The target is a DUF6894 domain-containing protein from Bradyrhizobium.

Target sequence: MPRFYFDYHDCNEVIIDDVGYDLSDRLAVRRLALESLGQAILDGASRNVLGQLAIEVRDAAGPVLRVSATIEMEEPRR

Starting minibinder: NVYRIPGRRLRLPGVIRIIRLEVEGPEKVTAEEDLREFAEAIRKVLKRRGYSDKEINEIIEEYLSSAEQ

Predicted starting complex, target first:
Amino acid sequence: MPRFYFDYHDCNEVIIDDVGYDLSDRLAVRRLALESLGQAILDGASRNVLGQLAIEVRDAAGPVLRVSATIEMEEPRR
Amino acid sequence: NVYRIPGRRLRLPGVIRIIRLEVEGPEKVTAEEDLREFAEAIRKVLKRRGYSDKEINEIIEEYLSSAEQ
Repeated sequence: MPRFYFDYHDCNEVIIDDVGYDLSDRLAVRRLALESLGQAILDGASRNVLGQLAIEVRDAAGPVLRVSATIEMEEPRR
Repeated sequence: NVYRIPGRRLRLPGVIRIIRLEVEGPEKVTAEEDLREFAEAIRKVLKRRGYSDKEINEIIEEYLSSAEQ
């Protein structure tokens, strides 16, 4: 069963996944990447992280998928 | 497939942000499918963090509809 690693990137840091997940369905890989991105967005909101966040997925052969979001402050302010 | 979803509003408790989603990968899915999968991913994360189903539905419906405003 292939193992995939989900690395987190933002403008301040990179967090490498050294554990990984065994997934046999490429749609499952895509769904988990989007879920991880959503979690990162919500965590970043509490830390006021703005700009690009990304989850880069890789397997033994290298990168296979990238999902990213760009977060900007909405106008008007509260 | 590389595409951008136009800026949409994801209103999180305490902070309002505009999110642009980009997906790059080999699978051929539509941007609408990725948007829907992302919305479901956000729903799962919000539920895990203890938001009620009612709160989650309001956030997700606003997110999905924001391109029309």

Nobody has measured binding here: every structure and outcome below is a computed prediction.

The model says E27→A leaves the interface with the target intact. E27, in a binder loop, forms a salt bridge with target R30, while alanine makes no lasting contact. The bridge seems dispensable, perhaps because binder D34 also pairs with R30. The starting design remains the current lead.

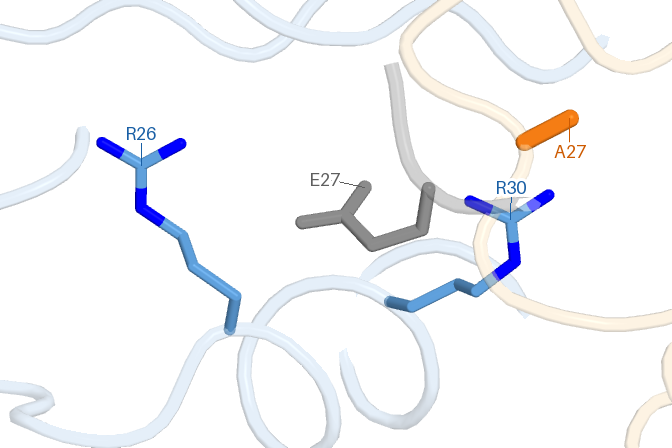
E27→A near target R26 and R30, with the old side chain in gray, the new one in orange and target residues in blue. The close-ups each come from a single predicted structure, whose polar contacts are dashed; a bond that most other predictions lack is treated as absent in the text.

The R49→I mutant is predicted to bind about as tightly as the current lead and is set aside. On the binder's helix, R49 rests against target L42 and pairs with target D43. Isoleucine holds neither contact, which suggests the arginine contributes little overall.

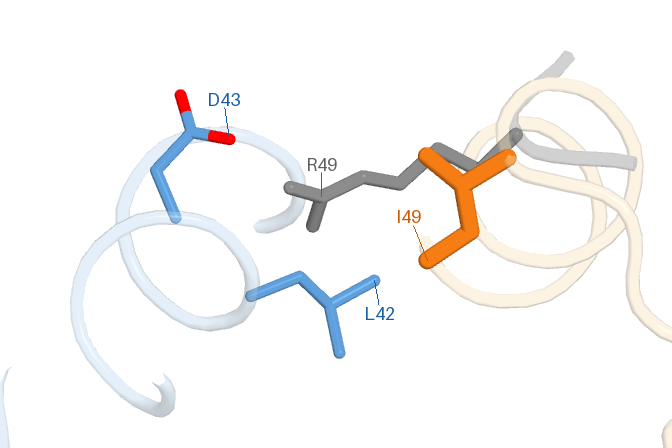
R49→I beside target L42 and D43.

Were the binder to take on R49→N instead, the expected result would be better binding. Asparagine also gives up the D43 bridge, but it stays against target L42 and hydrogen-bonds to target Q39. Nearby, binder V45 picks up target E35 and G38, while binder I42 loses G38. Since isoleucine brings no gain, the benefit probably comes from the short polar side chain more than from removing the charge. This mutant becomes the current lead.

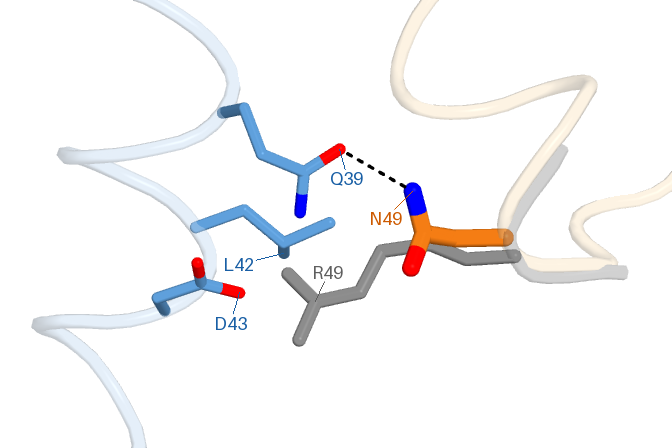
R49→N with target Q39, L42 and D43.

According to the model, E22→D makes no real difference, so the lead keeps E22. This position on the binder's third strand hydrogen-bonds to target S68, backbone to backbone, and the shorter aspartate does the same.

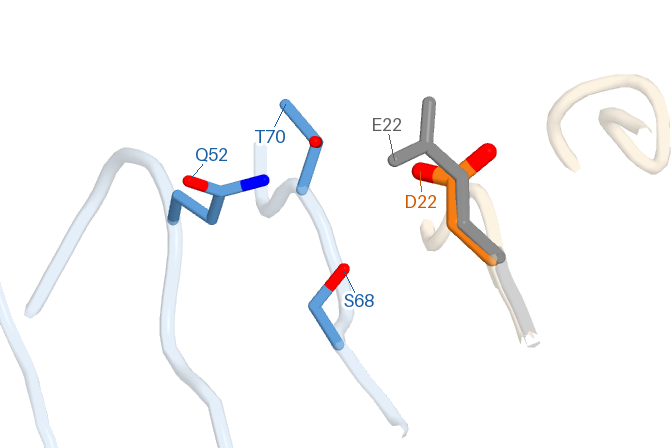
E22→D near target Q52, S68 and T70.

The L46→I mutant is predicted to bind less tightly than the current lead and is dropped. L46 on the binder's helix touches target L42, and isoleucine fails to hold that contact. The two are the same size, so shape is the likely issue: isoleucine branches closer to the backbone.

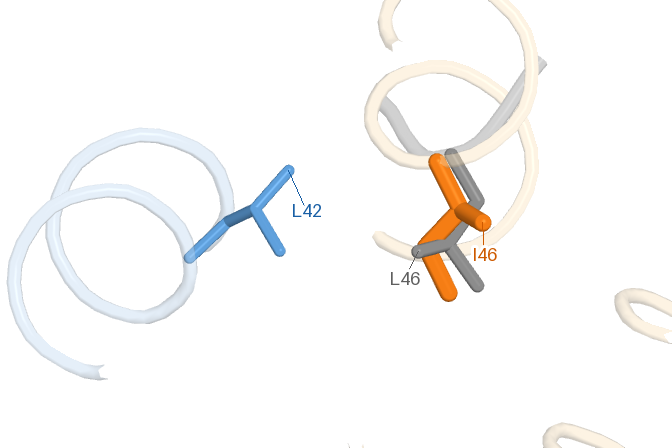
L46→I opposite target L42.

With D34→L, binding would be expected to improve. The helix trades a salt bridge to target R30 for hydrophobic contact with the target's own L34. Binder E37 now pairs with R30, although binder F38 loses touch with target L37 and I41. Plausibly the leucine covers a greasy patch while a neighbor takes over the charge pairing. The swap joins R49→N in the current lead.

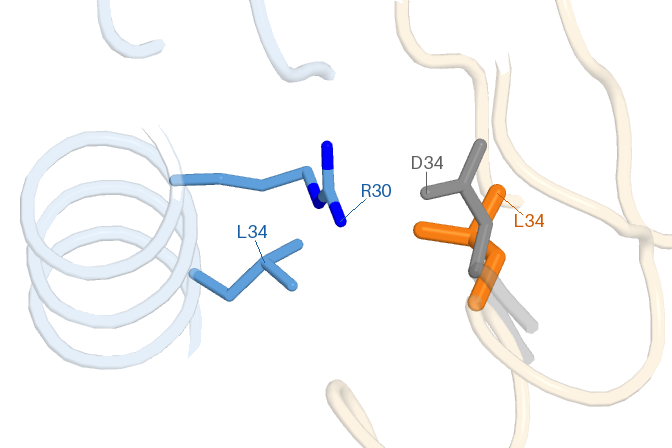
Binder D34→L with target R30 and L34.

The model says I18→H leaves the interface about as strong as before. Both residues make the third strand's backbone hydrogen bond to target E72 and lie against target E74, so a hydrophobic side chain appears optional here. The lead keeps I18.

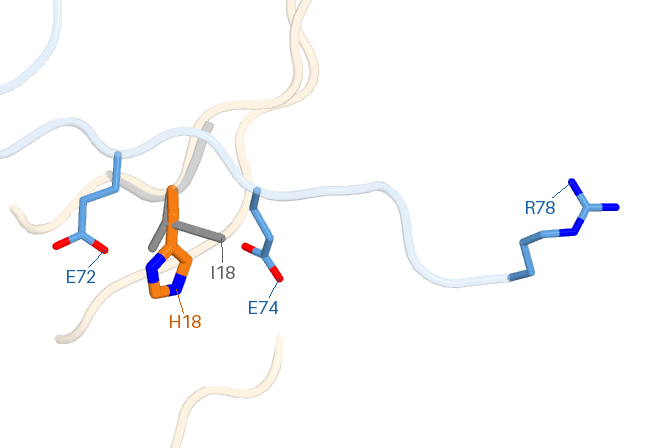
I18→H near target E72, E74 and R78.

For E68→D, predicted binding is level with the current lead, which stays as it is. The position sits in the binder's C-terminal tail, where neither acid has a persistent contact with the target.

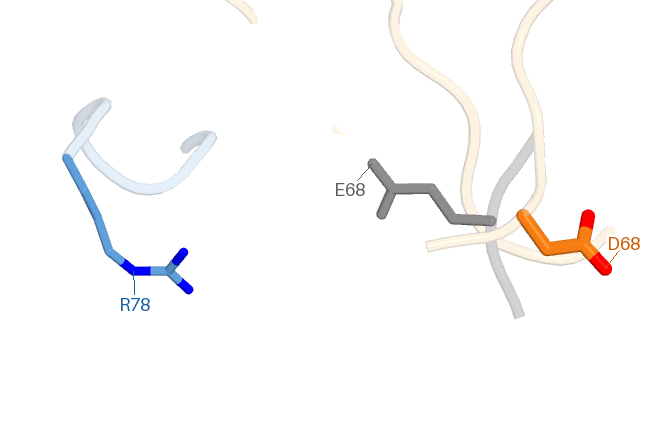
E68→D shown with target R78.

Put V23→P into the binder and the prediction is a loss of binding. V23, on the third strand, nestles against target V67, whereas proline only grazes R66 and V67. The salt bridge from binder R20 to target E72 also disappears. Proline's ring restricts the backbone and probably distorts the paired strand, so V23 stays.

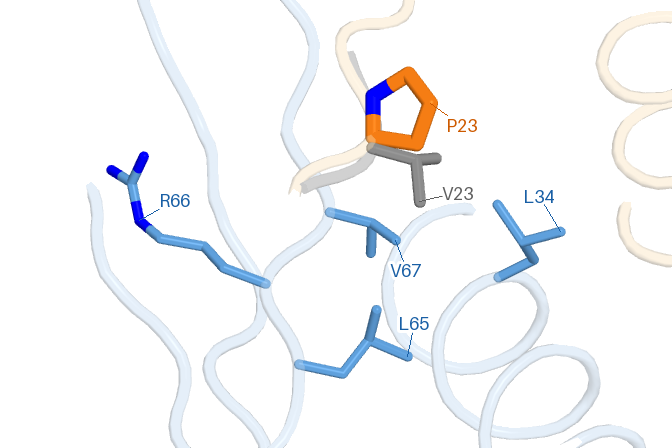
V23→P among target L34, L65, R66 and V67.

In the model, E37→L neither strengthens nor weakens the interface appreciably. This helix position exchanges its salt bridge with target R30 for contact with target L27. Meanwhile binder E40 pairs with target R31, and binder V29 comes off R30. The gains and losses may simply cancel, and the swap is not carried forward.

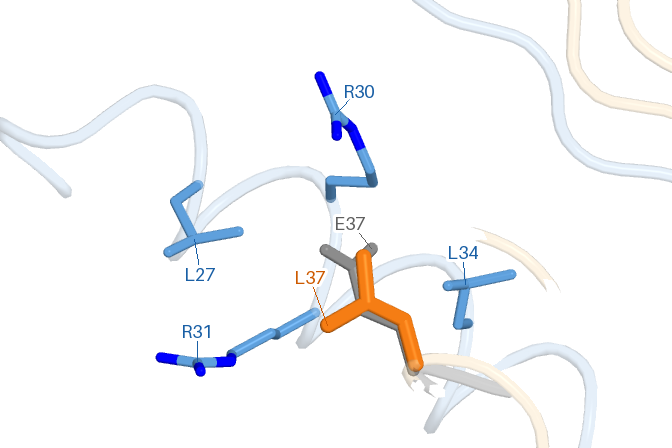
E37→L with target L27, R30, R31 and L34.

The A41→F mutant is predicted to bind far less tightly than the current lead. A41 sits where the binder's helix meets target L34 and E35, and phenylalanine keeps only E35. Binder F38, V45 and Y51 also lose their contacts with target L34, E35 and L42, respectively, though F38 regains I41. The ring likely wedges the helix out of position. Alanine stays.

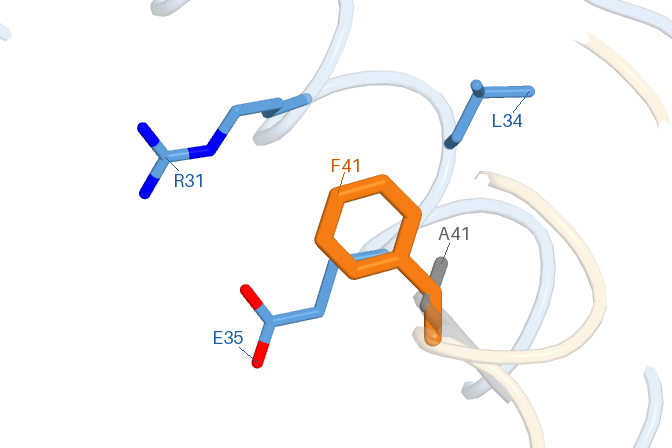
A41→F facing target R31, L34 and E35.

Were the binder to carry E22→P, it would be expected to bind more weakly. The backbone hydrogen bond to target S68 goes, leaving only glancing contact with target R66, V67 and S68. Aspartate keeps that bond and is tolerated, so proline's missing amide hydrogen is the likely cause. The lead is unchanged.

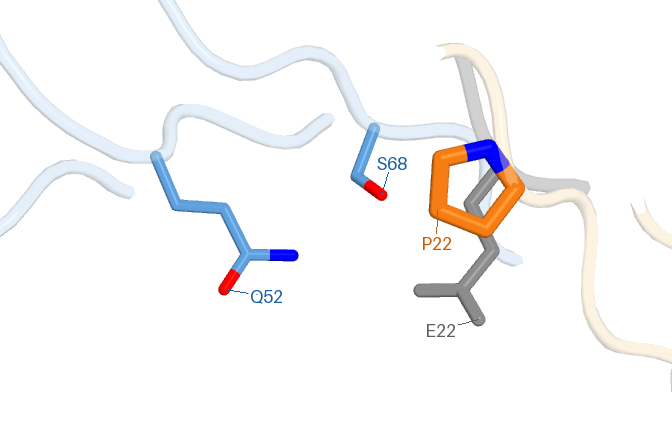
E22→P near target Q52 and S68.

The model says I16→T strengthens the interface. Threonine, on the third strand, still lies against target E74 but loses the backbone hydrogen bond to it, so the local contacts don't explain the gain. Changes nearby may contribute: binder R11 forms a salt bridge with E74, and binder R17 reaches target L50 while giving up its hydrogen bond to target A45. The swap goes into the current lead.

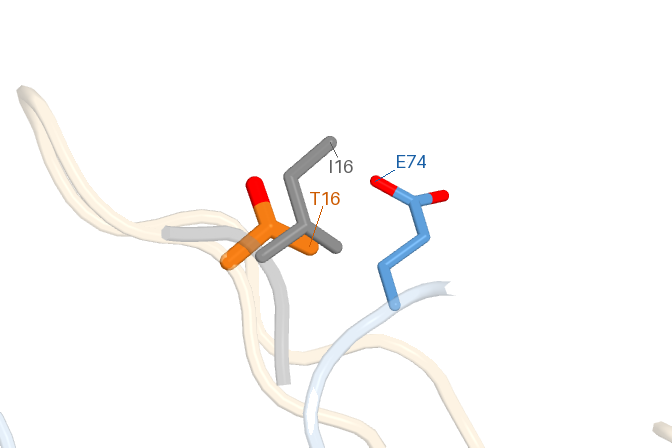
I16→T beside target E74.

For L21→A, predicted binding falls far below that of the current lead. L21 reaches from the binder's third strand to L34 on the target's helix, while alanine merely brushes target S68 and A69. Binder R11 and R48 lose target contacts too. Trimming the leucine probably leaves a hydrophobic cavity, and L21 is retained.

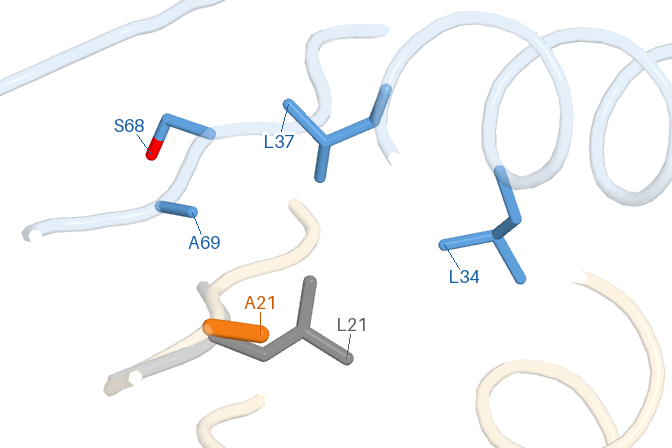
L21→A with target L34, L37, S68 and A69.

Give the binder V45→T and you would expect essentially no change in binding. Threonine is close to valine in shape and keeps the helix's contacts with target G38, Q39 and L42, losing E35. Binder K44 replaces R48 as the salt-bridge partner of target E35, which may compensate. The lead keeps valine.

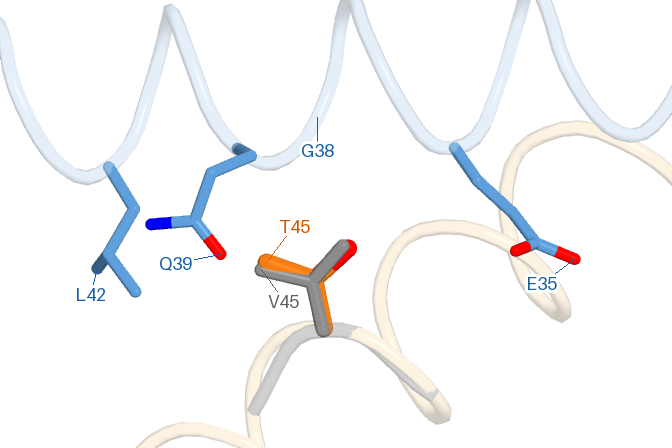
V45→T among target E35, G38, Q39 and L42.

The model has E24→H leaving the interface intact, and the lead stays put. Histidine makes the same backbone hydrogen bond from the third strand to target R66, so the side chain's charge seems to matter little.

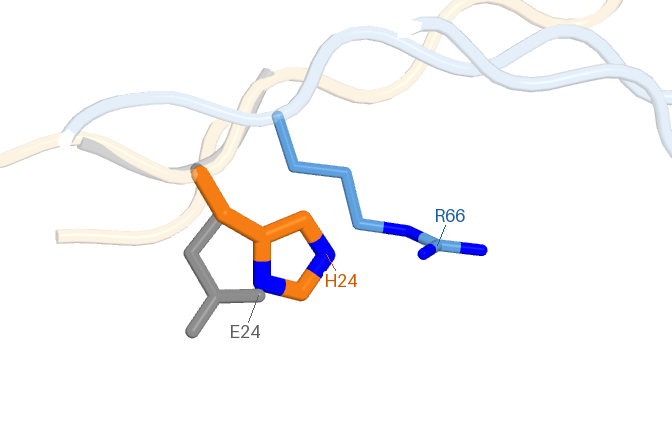
E24→H next to target R66.

The best design overall is R49→N/D34→L/I16→T, which has a confidently modelled interface and is predicted to bind far better than the starting binder.

Its sequence: NVYRIPGRRLRLPGVTRIIRLEVEGPEKVTAEELLREFAEAIRKVLKRNGYSDKEINEIIEEYLSSAEQ

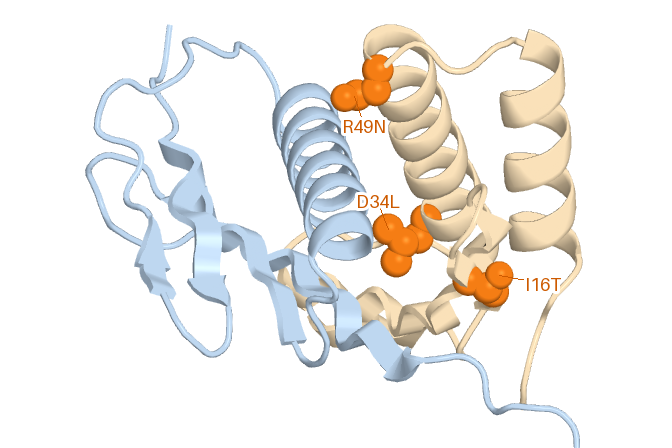
The whole final complex, with the target in pale blue, the binder in pale orange and the side chains that differ from the start as orange spheres.

For this target, the predictions favor a binder that pairs one strand with the target's strand and lays a helix against the target's helix. Binder I18, R20, E22 and E24 make the backbone hydrogen bonds, to target E72, T70, S68 and R66. Side chains have some latitude at binder positions 18, 22 and 24, and threonine is favored over isoleucine at 16.

Close hydrophobic fit appears to carry much of the rest. Around target L34, the predictions favor leucine at binder positions 21 and 34 and a small residue, alanine, at 41. Around target Q39 and L42, they favor valine or threonine at binder position 45, leucine at 46 and a short hydrogen-bonding asparagine at 49. Salt bridges to target R30 or D43 look expendable when removed one at a time. The things to avoid in the binder are proline in the paired strand, a cut-down side chain at 21, a bulky ring at 41 and the β-branched isoleucine at 46.